# An antibody Fv against an ArsR family regulator

A loop histidine marked this site on an ArsR family transcriptional regulator from Chloroflexota, with helical residues to one side and strand residues to the other. The structures and binding effects described here were all computed; none was measured.

Target sequence: MTTNEEKKKRTEMLVEMRKERRETVQRAQELLKAQQSARKALERALTGGPHSVPQLAQAVNMPAHEALWHIAAMKKYGIVAEAGTDESGDYYLYRLVKEA

Starting Fv: VH: EVQLVQSGAEVKKPGESLKISCKGSGYRITYYYTGWVRQMPGEGLEWLGIIDPDDSDTKYSPSFQGQVTISVDKSINTAYLHWSSLKASDTAMYFCARQKSILFAGARSTYVLDPWGQGTLVTVSS VL: EIQMTQSPSTLSASVGDRVTITCRASQSIGKGLAWYQQKPGKAPKLLIYKASTLKSGVPSRFSASGSGTEFTLTISGLQPDDFATYYCQQGETKELAFGQGTKVEIK

Here is the predicted structure of the unmutated complex.
């Protein structure tokens, strides 16, 4: 391997390492945007009135456990609040908090 | 056992004021819109308007804008329909109802009325 | 402003008949349609929402279909309890609108 071949190999390795870092940052940014988009969809679903987590999950096409995680976080931050139970009594209903 | 209970029948003369009530039980009215519906004798159902009891924001049917006032008292879980000056043409049955959101895919809402109050007959005659 | 038109205005039928009521919206409302039953001197009752979903406790002889601007309510095997007035209601917006009603009477 010549000195020029060694330099070329190092350059290619550095380019590949930078590409991997860019892809990692891009994936993290895409995940954050997906989480924000999911919470915005849940908020939109609640603008007309209170709903249960299963109703919200079905409406936004999201697994129920993921919808529950988002609703719990939104409740912690005061974005949503409990609004009684559904007619069966099996599920809590959640409403948007209109004013903090 | 969600219910809406309305005030009793009224017999009034033209020019008198009137406020009829709609009391919720088994739920808090601040969680839902409350709608009012008119039914003139022998006629169909006419949507009058809604109130968001949380902030008292109201919307009226164009046909009824300026003729009635919809209001709420959150502390007693009660909505109201109010005329400052009744006319003979206000003779009708008036219903209140809870307006519920029904979810579709894509987080779209549609709206229904359930439950309804039992109705308040208002008769305005000379 | 979404306007709703029902037909027929009155329908005469016998117990056991199959009856169909139609409702047309002035613009597309997707599946944002509800059906109500009202008996004389009583408040309306919600029967069907989302164009075709029966509310809990509604007999299976009631069915409904439609999307967009045209909708139907069907009662298969009409019973004495079904003689009433039926209303469609658009709920695509928060500002609701009713059809003019269809009275189902004994023939």
């Amino acid at each position: 391997m010549t000195t020029n071949e060694e330099k070329k190999k190092r350059t290619e390795m550095l380019v590949e390492m930078r590409k991997e870092r860019r892809e990692t940052v891009q994936r993290a940014q895409e995940l954050l945007k997906a989480q924000q988009s999911a919470r915005k969809a849940l908020e939109r679903a609640l603008t007309g009135g209170p709903h249960s987590v299963p109703q919200l999950a079905q409406a936004v096409n999201m697994p129920a456990h993921e919808a529950l995680w988002h609703i719990a976080a939104m409740k912690k931050y005061g974005i949503v609040a409990e609004a009684g139970t559904d007619e069966s009594g099996d599920y809590y209903l959640y409403r948007l908090v209109k004013e903090a | 056992e969600v219910q809406l209970v309305q005030s009793g029948a009224e017999v009034k003369k033209p020019g008198e004021s009137l406020k009829i009530s709609c009391k919720g039980s088994g739920y808090r009215i601040t969680y839902y819109y409350t709608g009012w519906v008119r039914q003139m004798p022998g006629e169909g159902l006419e949507w009058l308007g809604i109130i968001d009891p949380d902030d008292s924001d109201t919307k009226y049917s164009p046909s009824f804008q300026g003729q009635v006032t919809i209001s709420v008292d959150k502390s007693i879980n009660t909505a109201y329909l109010h005329w400052s000056s009744l006319k003979a043409s206000d003779t009708a049955m008036y219903f209140c109802a809870r307006q519920k959101s029904i979810l579709f895919a894509g987080a779209r809402s549609t709206y229904v009325l359930d439950p309804w109050g039992q109705g308040t007959l208002v008769t305005v005659s000379s | 402003e979404i306007q709703m038109t029902q037909s027929p205005s009155t329908l005469s039928a016998s117990v056991g008949d199959r009856v169909t009521i139609t409702c047309r919206a002035s613009q597309s409302i997707g599946k944002g349609l509800a059906w109500y039953q009202q008996k004389p001197g009583k408040a309306p009752k919600l029967l069907i929402y989302k164009a075709s979903t029966l509310k809990s406790g509604v007999p299976s002889r009631f069915s409904a279909s439609g999307s967009g601007t045209e909708f139907t309510l069907t009662i298969s095997g009409l019973q004495p309890d079904d003689f009433a007035t039926y209303y469609c209601q658009q709920g695509e917006t928060k500002e609701l609108a009713f059809g003019q009603g269809t009275k189902v009477e004994i023939k």

Numbering is sequential along each chain, and residues with no chain label are the target's. At the start, heavy-chain CDR-H3 lay across His51 and the neighbouring helices, CDR-H1 rested on the strands and Pro50, and CDR-H2 formed salt bridges with Lys98. Each mutant was built from and compared with the template, the best design so far. Its mutations were kept only if it became the new template.

Mutant 1. Heavy-chain tyrosine 31, which lay against Ala83 and Arg95 from CDR-H1, was mutated to tryptophan. The mutant was predicted to bind better and became the template. The indole kept those contacts and reached Gly84, probably because a broader ring covered more of the flat surface left by small strand residues.

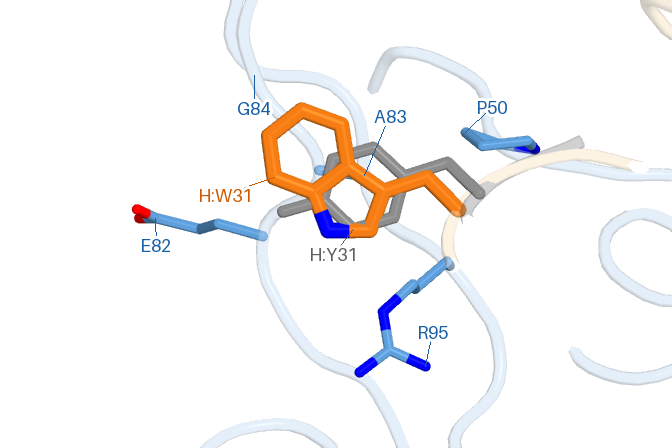
Heavy-chain tyrosine 31 to tryptophan near Ala83, Gly84 and Arg95, with the old side chain gray, the new one orange and target residues blue. In every panel, a dashed line is a polar contact in that particular model; the discussion ignores those that don't recur across predictions.

Mutant 2. The heavy-chain mutations were aspartate 55 to glycine and aspartate 57 to glutamate in CDR-H2, and serine 109 to glutamine in CDR-H3. Position 55 had only brushed Lys98, 57 had no steady contact, and 109 had grazed Ala45 and Gly48. The modelled interface improved, and all three were carried forward. The longer glutamine hydrogen-bonded to Thr47 and the backbone of Arg44 and Gly48, while heavy-chain Tyr33 settled against Gly48. Neither CDR-H2 replacement held a contact, making the glutamine a plausible but unproven cause.

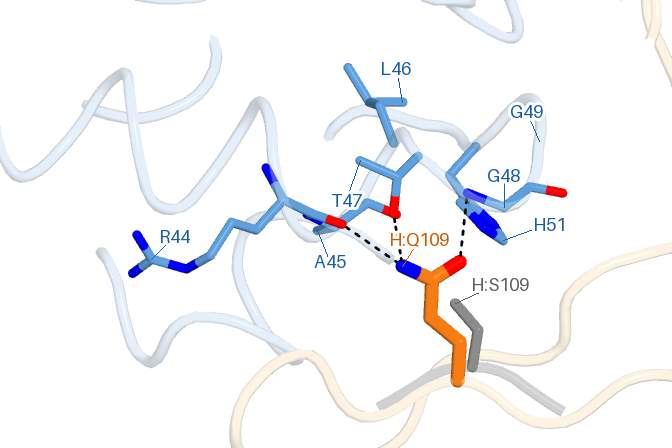
Heavy-chain serine 109 to glutamine beside Arg44, Thr47 and Gly48.

Mutant 3. Heavy-chain alanine 107 to leucine altered a CDR-H3 residue that touched Ala45 and made a backbone hydrogen bond with Ala59. Predicted binding was about unchanged. Leucine kept both and added Ala41 and Val60, suggesting that this helical surface had room for bulk but did not reward it.

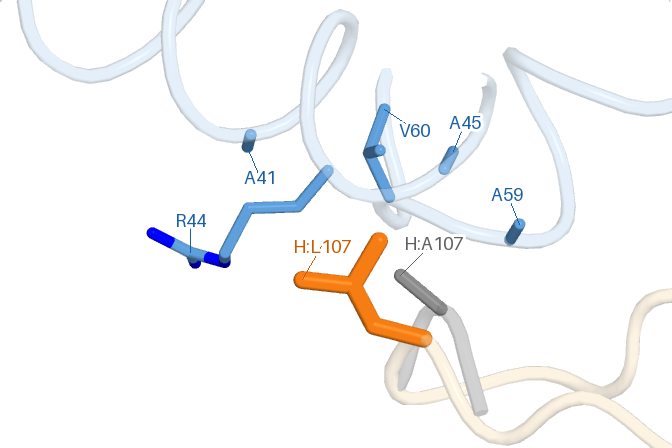
Heavy-chain alanine 107 to leucine among Ala41, Ala45, Ala59 and Val60.

Mutant 4. Heavy-chain tryptophan 31, covering Ala83, Gly84 and Arg95, was changed to methionine. The result was a large predicted loss. Only the Ala83 contact survived, presumably because a narrow, flexible side chain could not span the strands as a ring did.

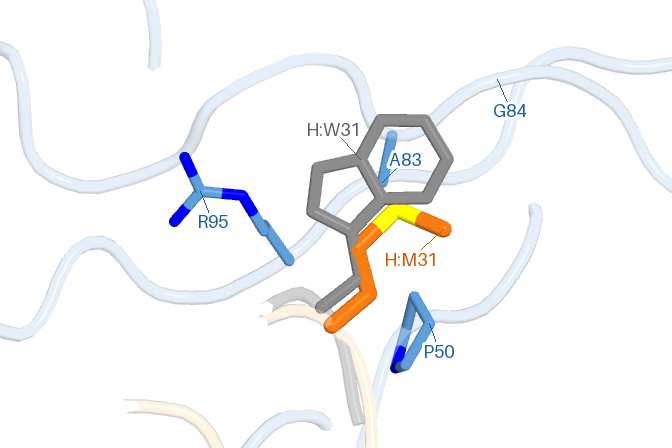
Heavy-chain tryptophan 31 to methionine near Ala83, Gly84 and Arg95.

Mutant 5. This combined heavy-chain serine 56 to proline, alanine 105 to leucine and tyrosine 111 to histidine. The serine had no stable partner, the alanine grazed Ala59, and the tyrosine rested on Gly48. By the model, the mutant was less likely to bind. Leucine merely skimmed Gln58, Ala59 and Asn61, and histidine barely reached Gly48. Heavy-chain Tyr33 left Gly48 and heavy-chain Ser101 lost its bond to His51. A looser hold on this loop may have outweighed a new salt bridge from heavy-chain Asp54 to Arg95.

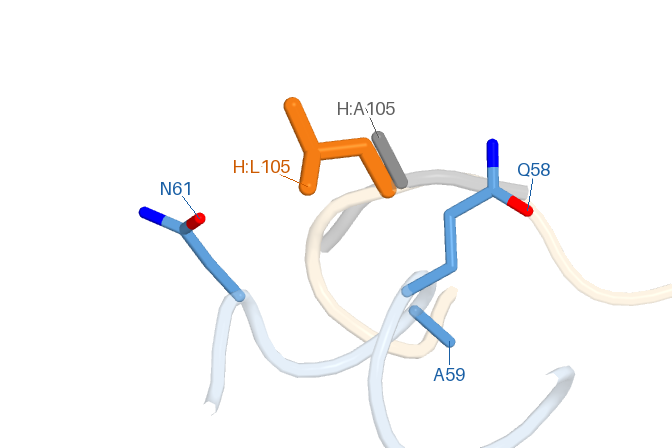
Heavy-chain alanine 105 to leucine beside Gln58, Ala59 and Asn61.

Mutant 6. Heavy-chain aspartate 52 went to lysine, aspartate 54 to serine and serine 101 to glutamate. The first had formed a salt bridge with Lys98, the second had brushed it, and the third had touched Gly48 and hydrogen-bonded to His51. Predicted binding stayed about level. The pose shifted: the Lys98 bridge disappeared, glutamate kept the His51 bond, and light-chain Lys55 paired with Glu87. Packing was rearranged too, so gains and losses may have cancelled.

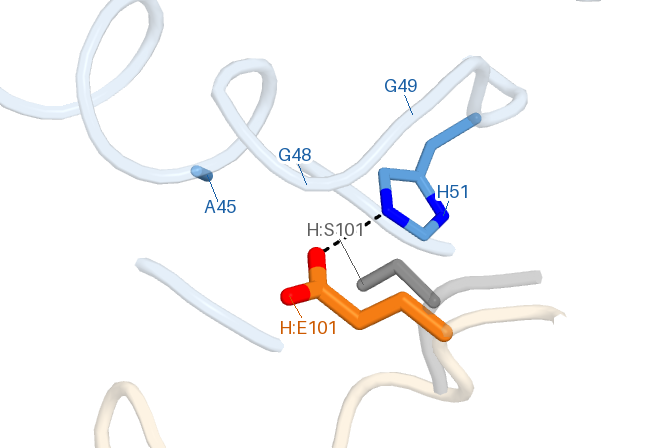
Heavy-chain serine 101 to glutamate near Gly48 and His51.

Mutant 7. Heavy-chain serine 101 became asparagine, alanine 107 isoleucine and glutamine 109 threonine. They had engaged Gly48 and His51, Ala45 and Ala59, and Arg44, Thr47 and Gly48, respectively. The modelled interface deteriorated sharply. Asparagine preserved the serine's contacts and isoleucine added packing, but the short threonine held nothing. Heavy-chain Leu103 also slipped off Gln55 and Leu56, and heavy-chain Trp31 off Gly84. Any of these losses could have contributed.

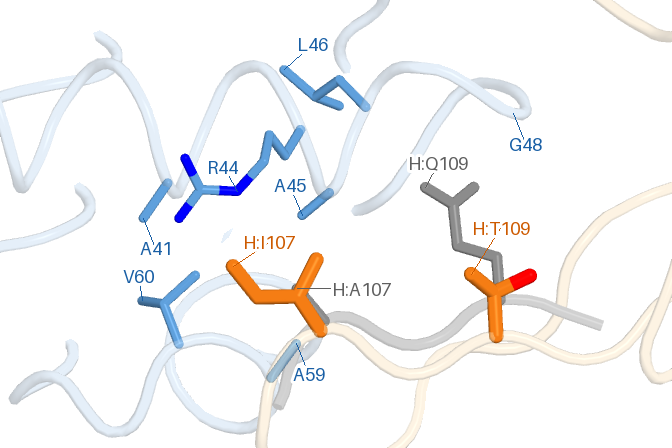
Heavy-chain alanine 107 to isoleucine and glutamine 109 to threonine near Arg44, Ala45, Gly48 and Val60.

Mutant 8. Heavy-chain alanine 105, in light contact with Ala59, was mutated to methionine. There was no clear predicted gain or loss. Methionine only grazed Gln58 and Ala59, much as leucine had, so extra length apparently found no pocket to fill.

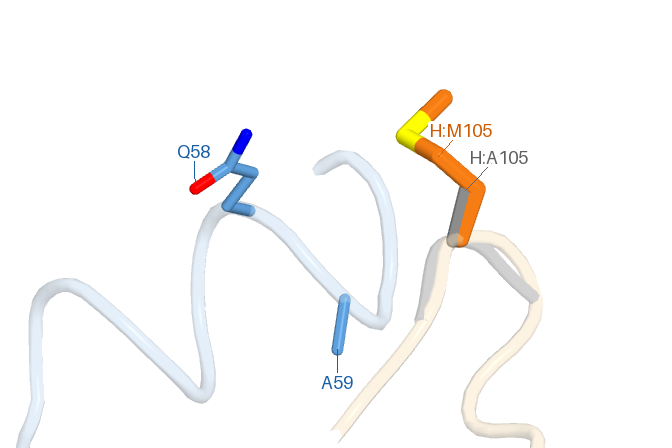
Heavy-chain alanine 105 to methionine beside Gln58 and Ala59.

Mutant 9. Heavy-chain aspartate 54 to arginine reversed a charge at the fringe of Lys98. The mutant was predicted to bind about as well as the template. Arginine hydrogen-bonded to the Lys98 backbone and lay along Lys98 and Glu99. However, heavy-chain Asp52 and Glu57 now sat near Glu99, where repulsion may have offset the benefit.

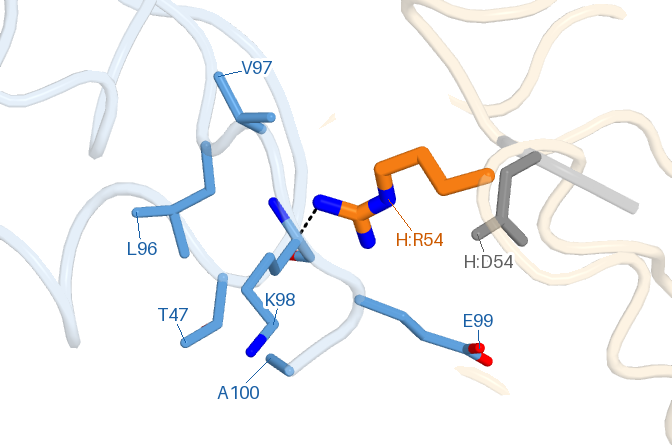
Heavy-chain aspartate 54 to arginine near Lys98 and Glu99.

Mutant 10. The heavy chain received tryptophan 31 to tyrosine, lysine 100 to valine, alanine 107 to glycine and glutamine 109 to histidine. The lysine had no steady contact in this template; the others had touched the strands, Ala45 and Ala59, and Arg44, Thr47 and Gly48. A predicted loss followed. Tyrosine gave up Gly84, and glycine kept only the Ala59 backbone bond. Histidine bonded to the backbone of Arg44 and Ala45 instead of bridging to Thr47. Undoing mutant 1 probably explained at least part of the decline.

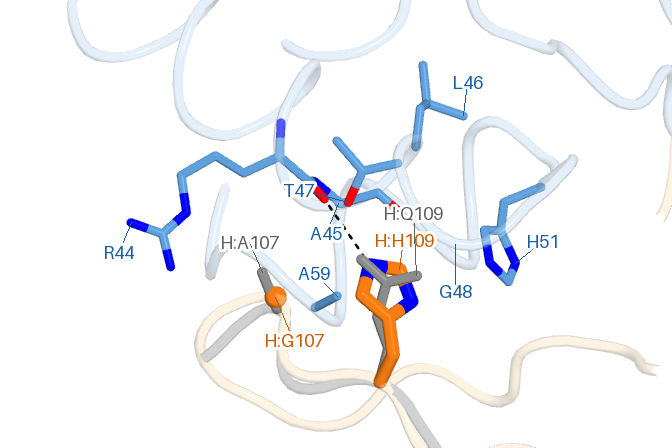
Heavy-chain glutamine 109 to histidine and alanine 107 to glycine near Arg44, Ala45, Gly48 and Ala59.

Mutant 11. Heavy-chain serine 56 was changed to glutamine, leucine 103 to tryptophan, alanine 107 to phenylalanine and glutamine 109 to arginine. Position 56 had been free, 107 and 109 had held the contacts just described, and the leucine had nestled among Ala45, His51, Gln55, Leu56 and Ala59. The mutant was predicted to bind worse. Tryptophan hydrogen-bonded to His51 and the Ala45 backbone but missed Gln55 and Leu56. Phenylalanine spread over the helices, arginine bonded only to Thr47, and heavy-chain Ser101 and Tyr111 left Gly48. The added bulk may have unseated CDR-H3.

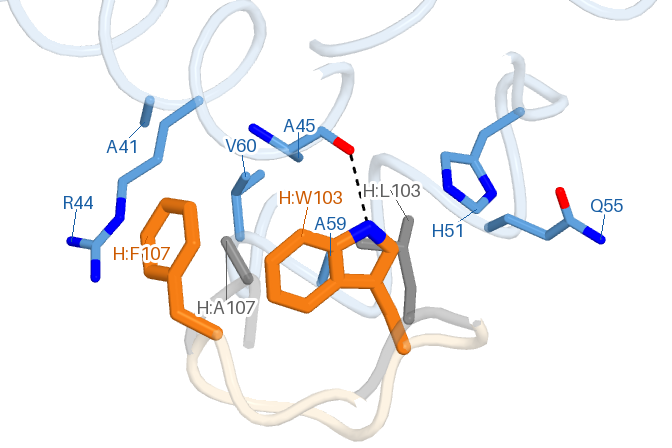
Heavy-chain leucine 103 to tryptophan and alanine 107 to phenylalanine near Ala45, His51, Gln55 and Ala59.

Mutant 12. Heavy-chain tryptophan 31 to arginine and glutamine 109 to leucine were joined by light-chain lysine 94 to glutamine. The tryptophan had covered the strands, the glutamine had bonded around Thr47, and the CDR-L3 lysine had brushed Thr47. By the model, binding became far less likely. The complex could not be placed reliably, so no new contacts could be read. Chemically, arginine could have repelled Arg95, and a leucine side chain cannot hydrogen-bond.

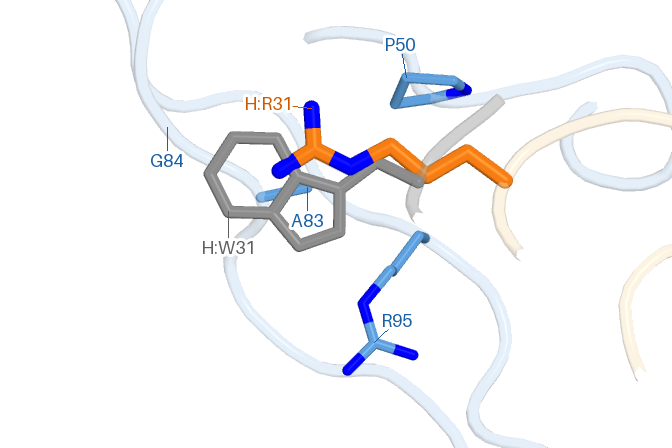
Heavy-chain tryptophan 31 to arginine, with Ala83, Gly84 and Arg95.

Mutant 13. The mutations were heavy-chain tyrosine 32 to phenylalanine, aspartate 54 to lysine and tyrosine 111 to isoleucine, at residues that had rested on Pro50, brushed Lys98 and lain on Gly48, respectively. The predicted loss was large. Phenylalanine still touched Pro50, but lysine and isoleucine found no steady partner, and heavy-chain Tyr33 left Gly48. As in mutant 5, uncovering that glycine may have been costly, since its exposed backbone suits a flat ring.

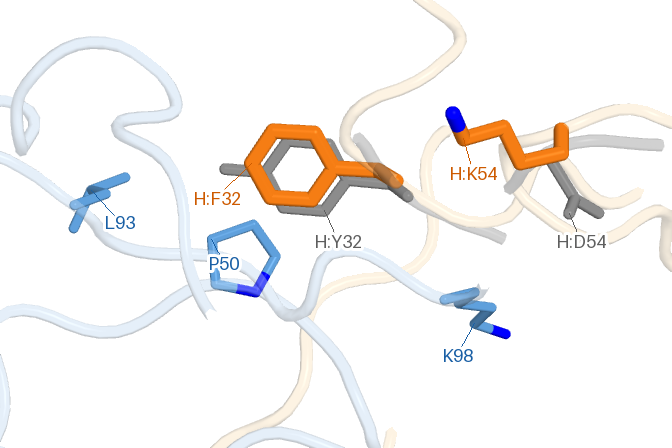
Heavy-chain tyrosine 32 to phenylalanine and aspartate 54 to lysine near Pro50, Leu93 and Lys98.

Mutant 14. Heavy-chain tyrosine 33 to tryptophan, alanine 107 to glycine and arginine 108 to glycine came with light-chain glutamate 95 to proline. The tyrosine had touched Gly48 and the alanine Ala45 and Ala59; the others had no lasting contact. This mutant was predicted to bind better and became the template. Among the new residues, only glycine 107 held a contact, the Ala59 backbone bond, and heavy-chain Gln109 let go of Thr47. Yet heavy-chain Ala105 now packed against Gln58, and heavy-chain Gly106 bonded to its backbone. The adjacent glycines may have let CDR-H3 fit the helix more closely, though no mutation was tested alone.

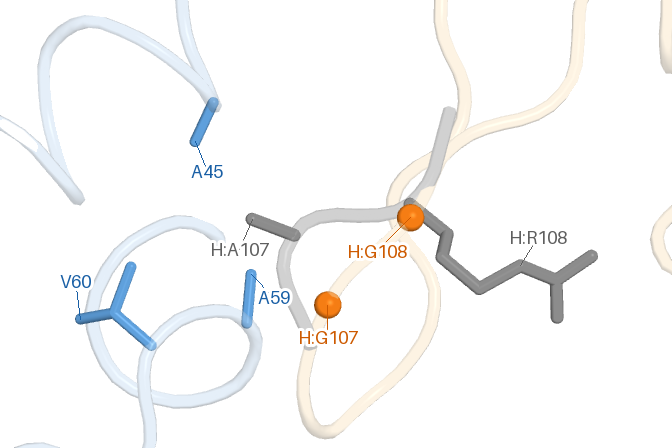
Heavy-chain alanine 107 and arginine 108, each to glycine, near Ala45, Ala59 and Val60.

Mutant 15. Heavy-chain lysine 100 was mutated to tyrosine, leucine 103 to isoleucine and glycine 106 to phenylalanine. The lysine had been free, the leucine had sat between Ala45, His51 and the Gln55 to Ala59 helix, and the glycine had made backbone bonds with Gln58 and Ala59. The modelled interface deteriorated greatly. Tyrosine grazed Gly48, isoleucine lost Ala45, and phenylalanine touched Asn61 but dropped the Ala59 bond. Branching at 103 or bulk at 106 may have distorted the loop.

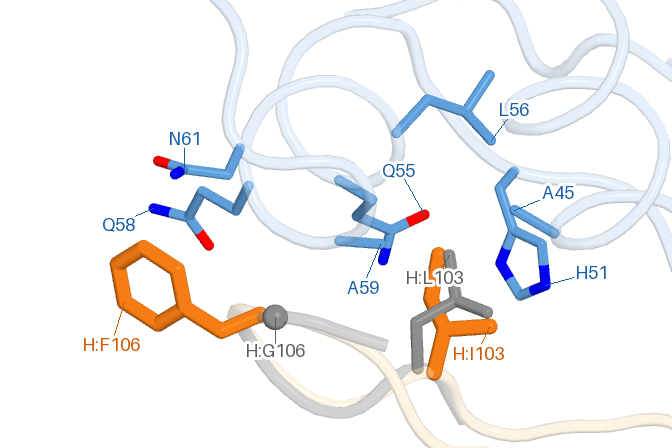
Heavy-chain leucine 103 to isoleucine and glycine 106 to phenylalanine near Ala45, Gln58, Ala59 and Asn61.

The best design was mutant 14, which inherited the mutations of mutants 1 and 2. It was predicted to bind far better than the start, with a confidently modelled interface.

Final Fv: VH: EVQLVQSGAEVKKPGESLKISCKGSGYRITWYWTGWVRQMPGEGLEWLGIIDPDGSETKYSPSFQGQVTISVDKSINTAYLHWSSLKASDTAMYFCARQKSILFAGGGQTYVLDPWGQGTLVTVSS VL: EIQMTQSPSTLSASVGDRVTITCRASQSIGKGLAWYQQKPGKAPKLLIYKASTLKSGVPSRFSASGSGTEFTLTISGLQPDDFATYYCQQGETKPLAFGQGTKVEIK

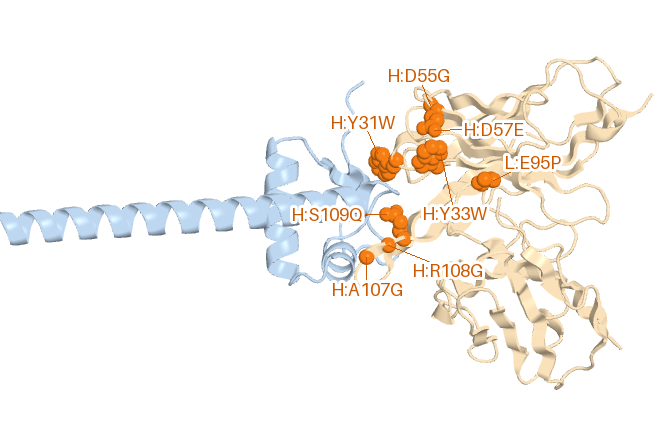
The final complex, with the target pale blue, the binder pale orange and side chains that differ from the start as orange spheres.

## What the predictions favored

The clearest preference was for a broad aromatic ring over Ala83, Gly84 and Arg95: at heavy-chain 31, tryptophan beat tyrosine and, by far, methionine. Evidence elsewhere came mostly from combined mutations. It favored heavy-chain Leu103 between His51 and the helices, a hydrogen-bonding partner for His51 at heavy-chain 101, and heavy-chain Tyr111 and Gln109 against Gly48. Glycines at heavy-chain 106 and 107 suited the backbone pairing with Gln58 and Ala59. Heavy-chain Tyr32 on Pro50 and the salt bridge from heavy-chain Asp52 to Lys98 completed the interface, although that bridge appeared replaceable.

Larger side chains at heavy-chain 105 or 107 brought no predicted gain. The changes to avoid were those that removed the ring at heavy-chain 31, stripped heavy-chain Tyr111 from Gly48, or disturbed the fit of CDR-H3 along the helix.